The target is a bacterial MaoC family dehydratase.

Target sequence: MADFYFDDFTKGDSFSSPGMTVTESQIIDFAMRYDPQSFHTNVEAGEKSIFGGLVASGIHTVALTFRLLLMTGMLDNNLGSPGFDEMRWLKPVRPGDTLYATAEVLGTSPSKKHLDRGTVRFRYSARNQHGDEVFSVVGIQILRRRME

Starting binder sequence: SQELIKMLEDEMDDLEPELEDLAQQAQKAADEGDMEAWQELNKQMFYVMMRYMTAEQMRDQAKAQ

All structures and binding outcomes here are computed predictions, and none has been measured.

## Mutant 1: E20Q/Q61R

Neither E20, on the binder's first helix, nor Q61, on its second, keeps a steady contact with the target. Changing both has a positive predicted effect, and this mutant becomes the template, the design on which further changes are made.

The binder shifts. Q20 hydrogen-bonds to the backbone of target M32 and R33, while binder E16 gains a salt bridge to R33. R61 pairs with target D76, although it also nears the like charge of target R144. Either new polar anchor could explain the gain.

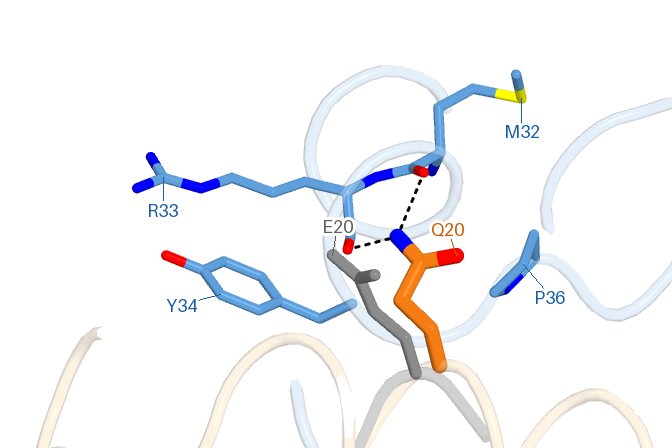
E20Q near target M32, R33, Y34 and P36, with the old binder laid onto the new pose, the old side chain gray, the new one orange and target residues blue. In every panel, a dashed line is a polar contact in that particular model; the text counts only contacts that most of the models share.

## Mutant 2: Q27L/M53D

Binder Q27 rests against target Q37 and hydrogen-bonds to the S38 backbone, while binder M53 lies on target A63 and F66. The predicted effect is strongly negative, and the binder can no longer be placed reliably. Leucine cannot make glutamine's side-chain hydrogen bond, and aspartate brings a charge to a nonpolar patch, so either change could be responsible.

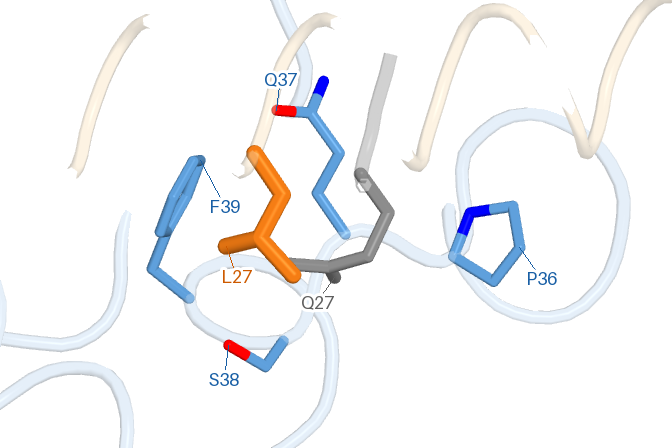
Q27L beside target P36, Q37, S38 and F39.

## Mutant 3: A23T/N42D

In the template, A23 sits against target D35 and P36, and N42 only grazes target D35, Q37 and W89. Together the changes have a negative predicted effect.

T23 keeps only the P36 contact, and D42 hydrogen-bonds to target Q37 close to the negative D35. The binder shifts, and its E16 and L19 leave target Y34. Crowding by the branched threonine is plausible, but its part cannot be separated from the aspartate's.

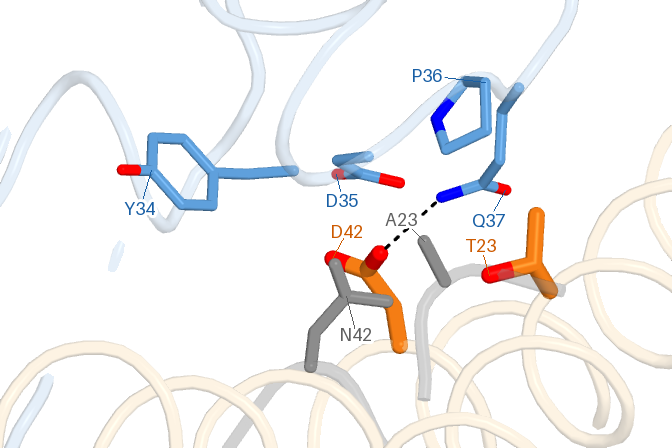
A23T and N42D with target Y34, D35, P36 and Q37.

## Mutant 4: Q20E/N42Q

Binder Q20, bonded to the backbone of target M32 and R33, returns to glutamate, and the lightly engaged N42 grows by one carbon. The predicted effect is negative.

Q42 reaches target W89, but E20 disengages and several contacts revert to those of the starting pose. Glutamate's side chain cannot donate a hydrogen bond to a backbone carbonyl, which may explain the loss, though N42Q could contribute.

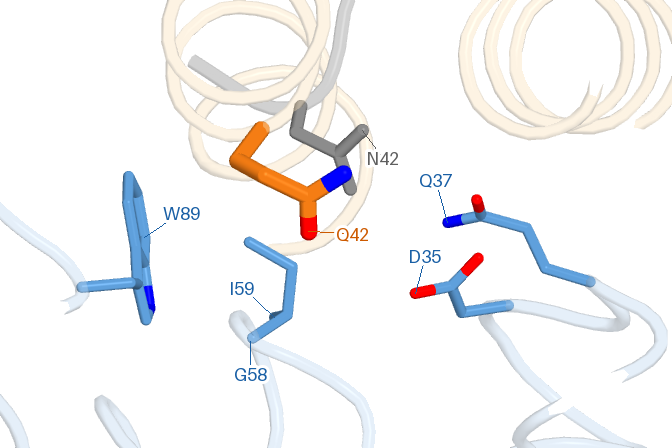
N42Q among target D35, Q37, G58, I59 and W89.

## Mutant 5: A26N/Q57L

Binder A26 touches target Q37, and binder Q57 lies against target L70 while hydrogen-bonding to the L75 backbone. This pair has a large negative predicted effect, leaving no dependable bound arrangement. Asparagine may not fit where alanine does, and leucine gives up a hydrogen bond, but this mutant alone cannot assign the cause.

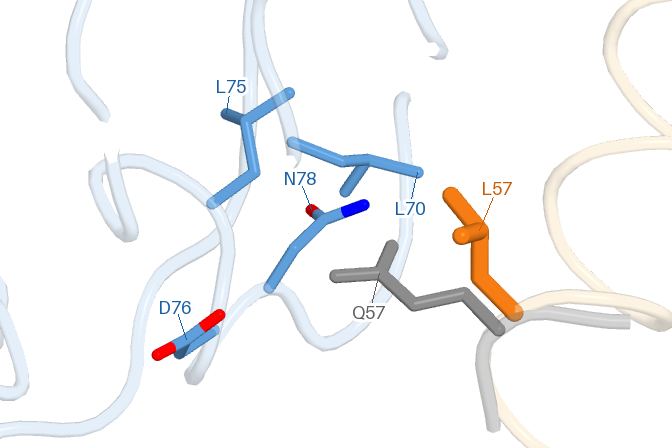
Q57L near target L70, L75, D76 and N78, with the mutant laid onto the template's pose.

## Mutant 6: E16V

The binder's E16 forms a salt bridge with target R33 and leans on target Y34. With valine there, the predicted effect is strongly positive, and the mutant becomes the template.

V16 keeps the Y34 contact without the salt bridge. Elsewhere, binder K43 meets target M87, and binder R61 bonds to the backbone of target N78. A compact nonpolar group probably suits the tyrosine ring better than a carboxylate, and salt bridges exposed to water often contribute little.

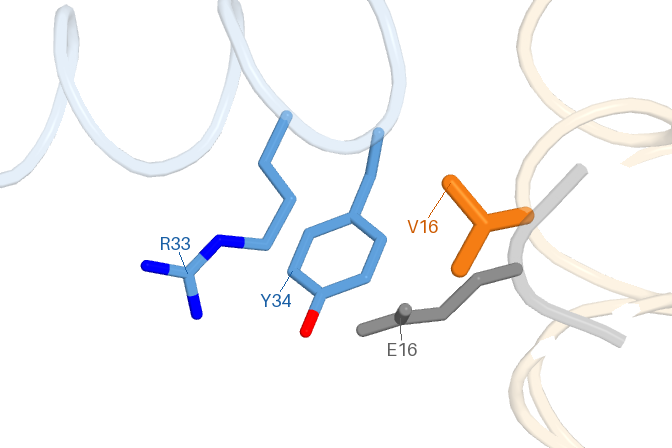
E16V next to target R33 and Y34.

## Mutant 7: N42E/R61Q

Binder N42 now brushes target Q37 and W89, and binder R61 holds the target backbone at N78. The predicted effect is neutral, so the template stays.

E42 hydrogen-bonds to target Q37 near the like-charged D35, and Q61 has no lasting contact. The arginine appears dispensable here, which points toward Q20 as the more useful change in mutant 1.

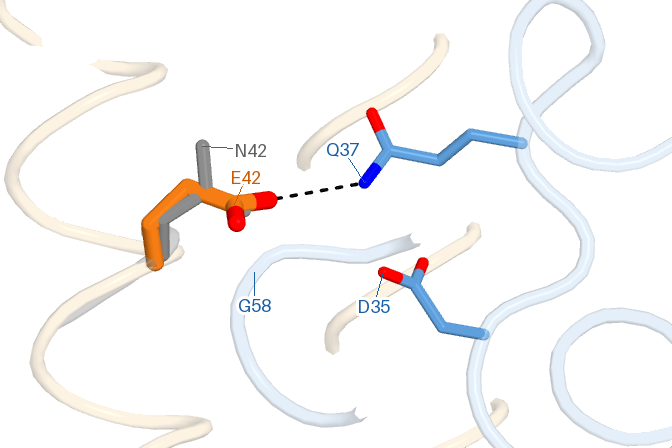
N42E with target D35, Q37 and G58.

## Mutant 8: Q27T/W38G

Binder Q27 touches target Q37 and bonds to both the backbone and side chain of S38. Binder W38 hydrogen-bonds to target Q37 and covers F39 and F51. Replacing both has a strongly negative predicted effect.

T27 bonds to Q37 instead of S38, and G38 loses the tryptophan's contacts. The hold on this part of the target probably suffers on two sides, and glycine may also destabilize the binder's second helix.

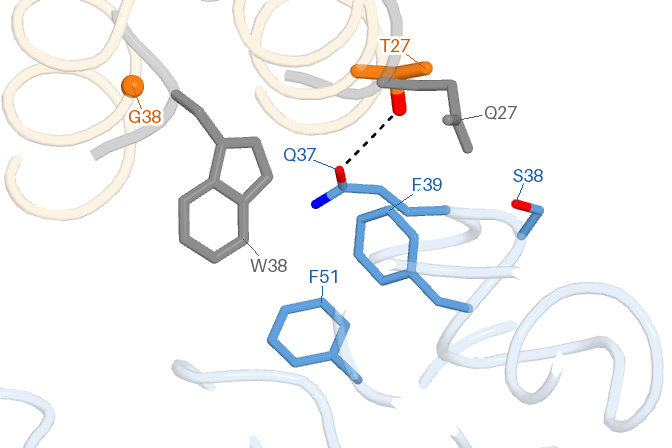
Q27T and W38G facing target Q37, S38, F39 and F51.

## Mutant 9: N42E

Here binder N42, in faint contact with target Q37 and W89, changes alone. The prediction is essentially unchanged, and the template is kept.

E42 again bonds to target Q37 beside D35, so the hydrogen bond and the repulsion may cancel. This also makes it unlikely that N42E masks a real cost of R61Q in mutant 7.

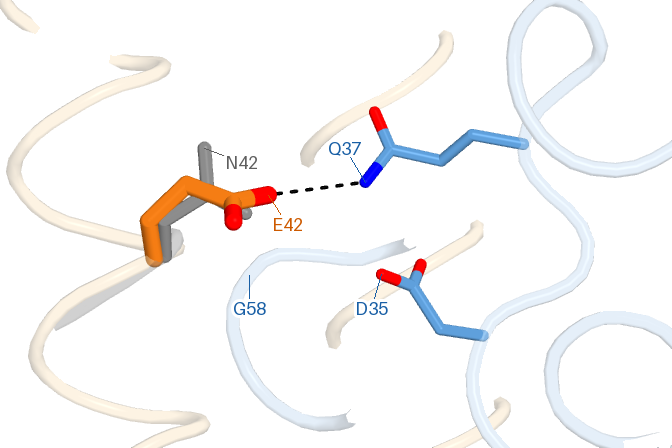
N42E beside target D35, Q37 and G58.

## Mutant 10: W38K

Lysine replaces the binder tryptophan that bonds to target Q37 and lies against F39 and F51. The predicted effect is negative.

K38 only skims Q37 and loses both phenylalanines. A flexible, charged chain seems a poor substitute for an indole, which offers a broad nonpolar face as well as a hydrogen-bond donor. Losing W38 therefore probably accounts for part of mutant 8's result.

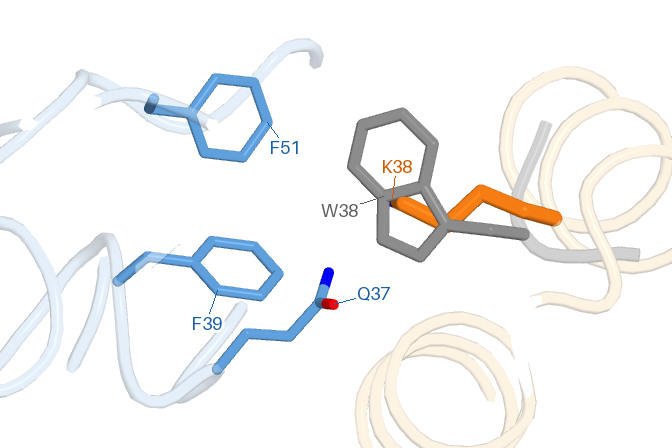
W38K near target Q37, F39 and F51.

## Mutant 11: M49F/R61K

Binder M49 contacts target F30 and I59, while binder R61 bonds to the backbone of target N78. The pair is neutral in predicted effect and is not carried forward.

F49 adds contacts with target Y34 and A63, and K61 bonds to the backbone of target D76. The pocket seems to have room for a ring, with no evident benefit from the extra contact.

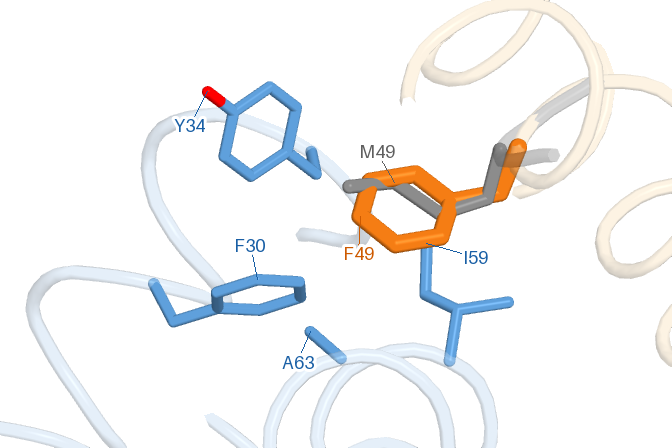
M49F among target F30, Y34, I59 and A63.

## Mutant 12: A30Y/M53L

The binder's A30 touches target F39, and its M53 rests on target A63 and F66. A positive predicted effect makes this mutant the template.

Y30 keeps F39 and extends to target I50, touching it and hydrogen-bonding to its backbone. L53 sits on target V62 and A63, and binder W38 also gains contact with I50. The tyrosine's longer reach is a plausible reason, although neither change is tested alone.

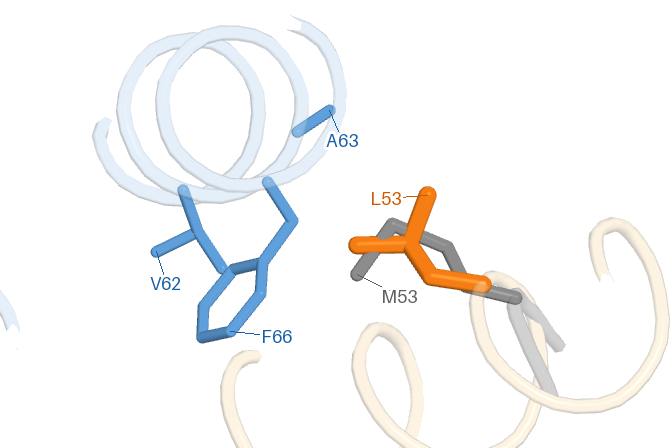
M53L against target V62, A63 and F66.

## Mutant 13: P17E/M49F

Binder P17 has no stable partner on the target, and binder M49 now touches target Y34 and I59. The predicted effect is neutral, and neither change is kept.

E17 stays out of contact. F49 adds target F30 and A63, but binder L53 loses target V62 and A63, so the ring may simply trade one nonpolar contact for another.

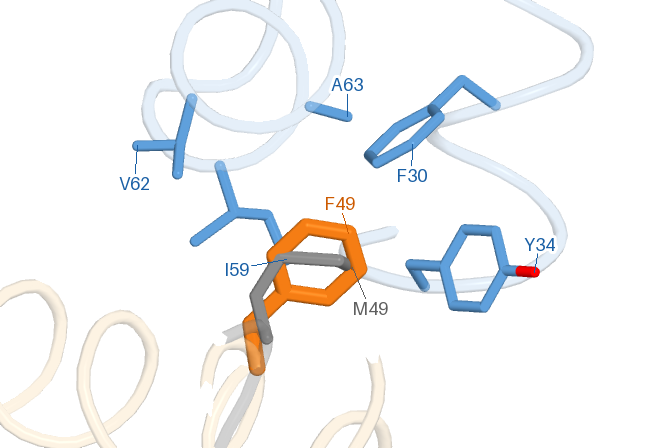
M49F with target F30, Y34, I59, V62 and A63.

## Mutant 14: T54A/Q57H

Binder T54 makes no regular contact, whereas binder Q57 touches target L70 and hydrogen-bonds to N78 and the L75 backbone. The mutant is predicted to be level with the template, which stays.

A54 remains unengaged, and H57 retains only the L70 contact. The glutamine's hydrogen bonds appear to matter little here.

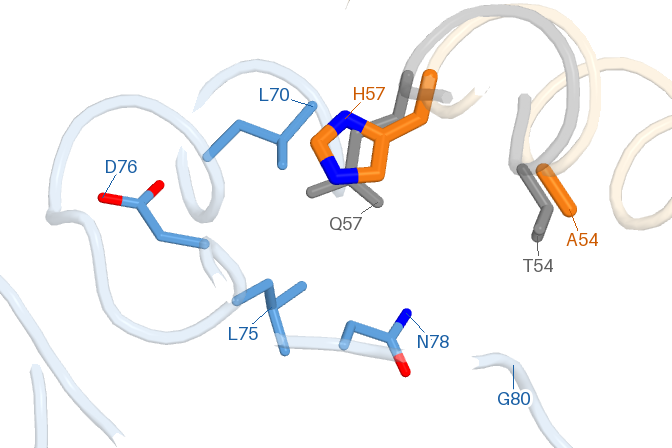
Q57H and T54A near target L70, L75, D76, N78 and G80.

## Mutant 15: M49F/Q57L

This mutant replaces binder M49, on target Y34 and I59, and binder Q57, on target L70, L75 and N78. Its predicted effect is neutral, leaving the template in place.

F49 again adds target F30 and A63, while L57 keeps L70 without the hydrogen bonds. Since leucine is tolerated here, A26N becomes the likelier cause of mutant 5's loss, though the templates differ.

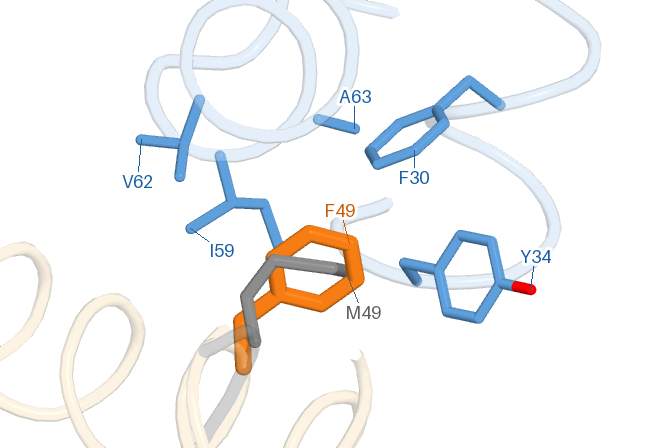
M49F surrounded by target F30, Y34, I59, V62 and A63.

## Mutant 16: M35L/L53M

Binder M35 just reaches target I50, and binder L53 lies on target V62 and A63. No appreciable predicted effect follows, and the template is retained.

L35 has no steady contact, and M53 covers the same two residues as leucine. Either side chain seems to serve at position 53, suggesting that A30Y supplies most of mutant 12's gain.

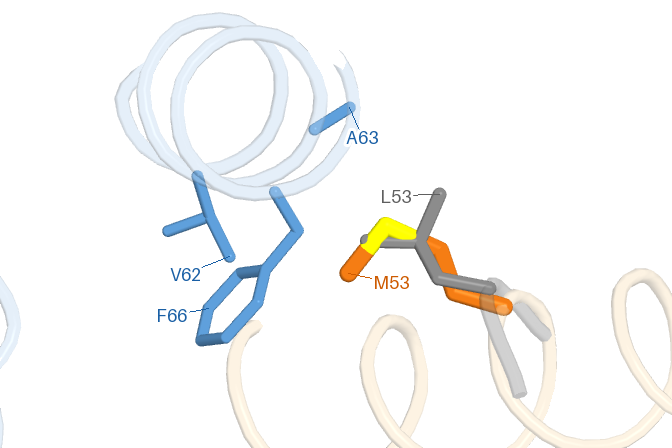
L53M beside target V62, A63 and F66.

## Mutant 17: P17G/Q39W

In the template, neither P17 nor Q39 consistently meets the target. The predicted effect of changing them is neutral, and both changes are dropped.

G17 stays unengaged. W39 meets target W89, while binder W38 loses target I50. These may offset each other, but the contacts do not settle the reason.

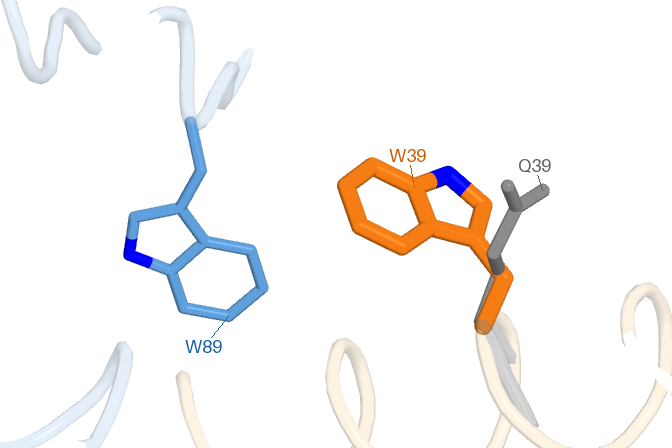
Q39W next to target W89.

## Mutant 18: Y30H/M49N

Binder Y30 spans target F39 and I50 and bonds to the I50 backbone, while binder M49 lies on target Y34 and I59. The predicted effect is large and negative.

H30 keeps only F39, and N49 only I59. Binder Q20 also loses target M32 and P36, and binder W38 loses target I50. Histidine's shorter reach and a polar amide in a nonpolar pocket could both contribute.

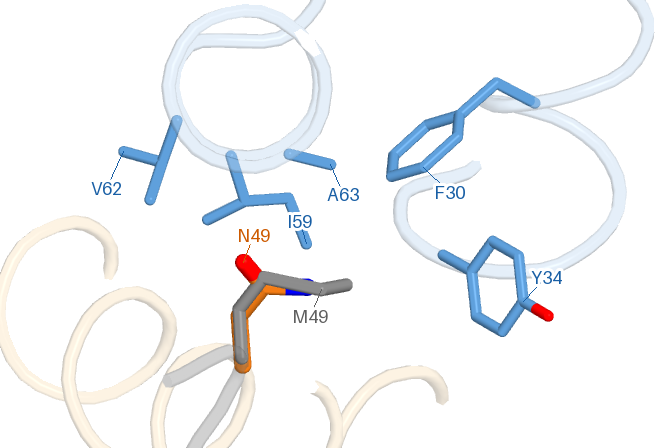
M49N among target F30, Y34, I59, V62 and A63.

## The resulting design

The best design overall is mutant 12, which carries E16V/E20Q/A30Y/M53L/Q61R. Relative to the start, the combined predicted effect is strongly positive, and the interface is modelled with confidence.

Final binder sequence: SQELIKMLEDEMDDLVPELQDLAQQAQKAYDEGDMEAWQELNKQMFYVMMRYLTAEQMRDRAKAQ

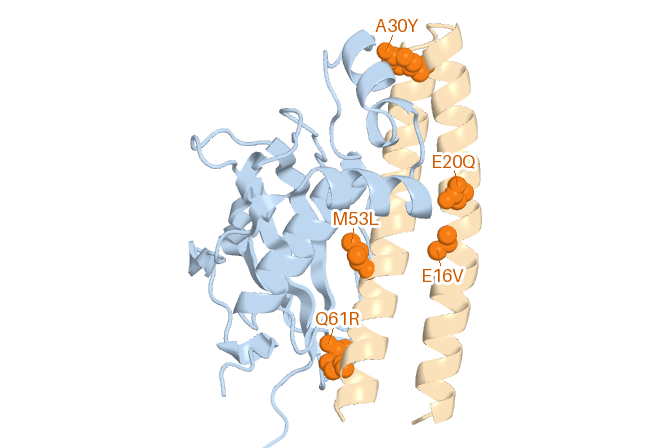
The whole final complex, with the target pale blue, the binder pale orange and side chains that differ from the start as orange spheres.

## What the predictions favor

On the binder's first helix, the predictions favor a compact nonpolar residue at 16 against target Y34, the clearest single gain. Paired changes suggest a hydrogen-bond donor such as glutamine at 20 for the backbone of target M32 and R33, glutamine at 27 for target S38, and tyrosine at 30 for target F39 and I50. Alanine looks safest at binder positions 23 and 26, which lie against the target's D35 to Q37 loop.

On the second helix, they favor tryptophan at 38 for target Q37, F39 and F51. The target's nonpolar patch around I59, V62 and A63 accepts methionine or phenylalanine at binder position 49, and leucine or methionine at 53. Binder M45, F46, M50 and Y52 also line the modelled interface but are untested. Binder positions 17, 35, 39, 42, 54, 57 and 61 each tolerate at least one substitution, and extra contacts there need not improve predicted binding.

The predictions argue against replacing binder W38 with a small or charged residue. On the less certain evidence of paired changes, they also disfavor enlarging 23 or 26, giving up the hydrogen bonds at 20, 27 or 30, and putting short polar or charged side chains at 49 or 53.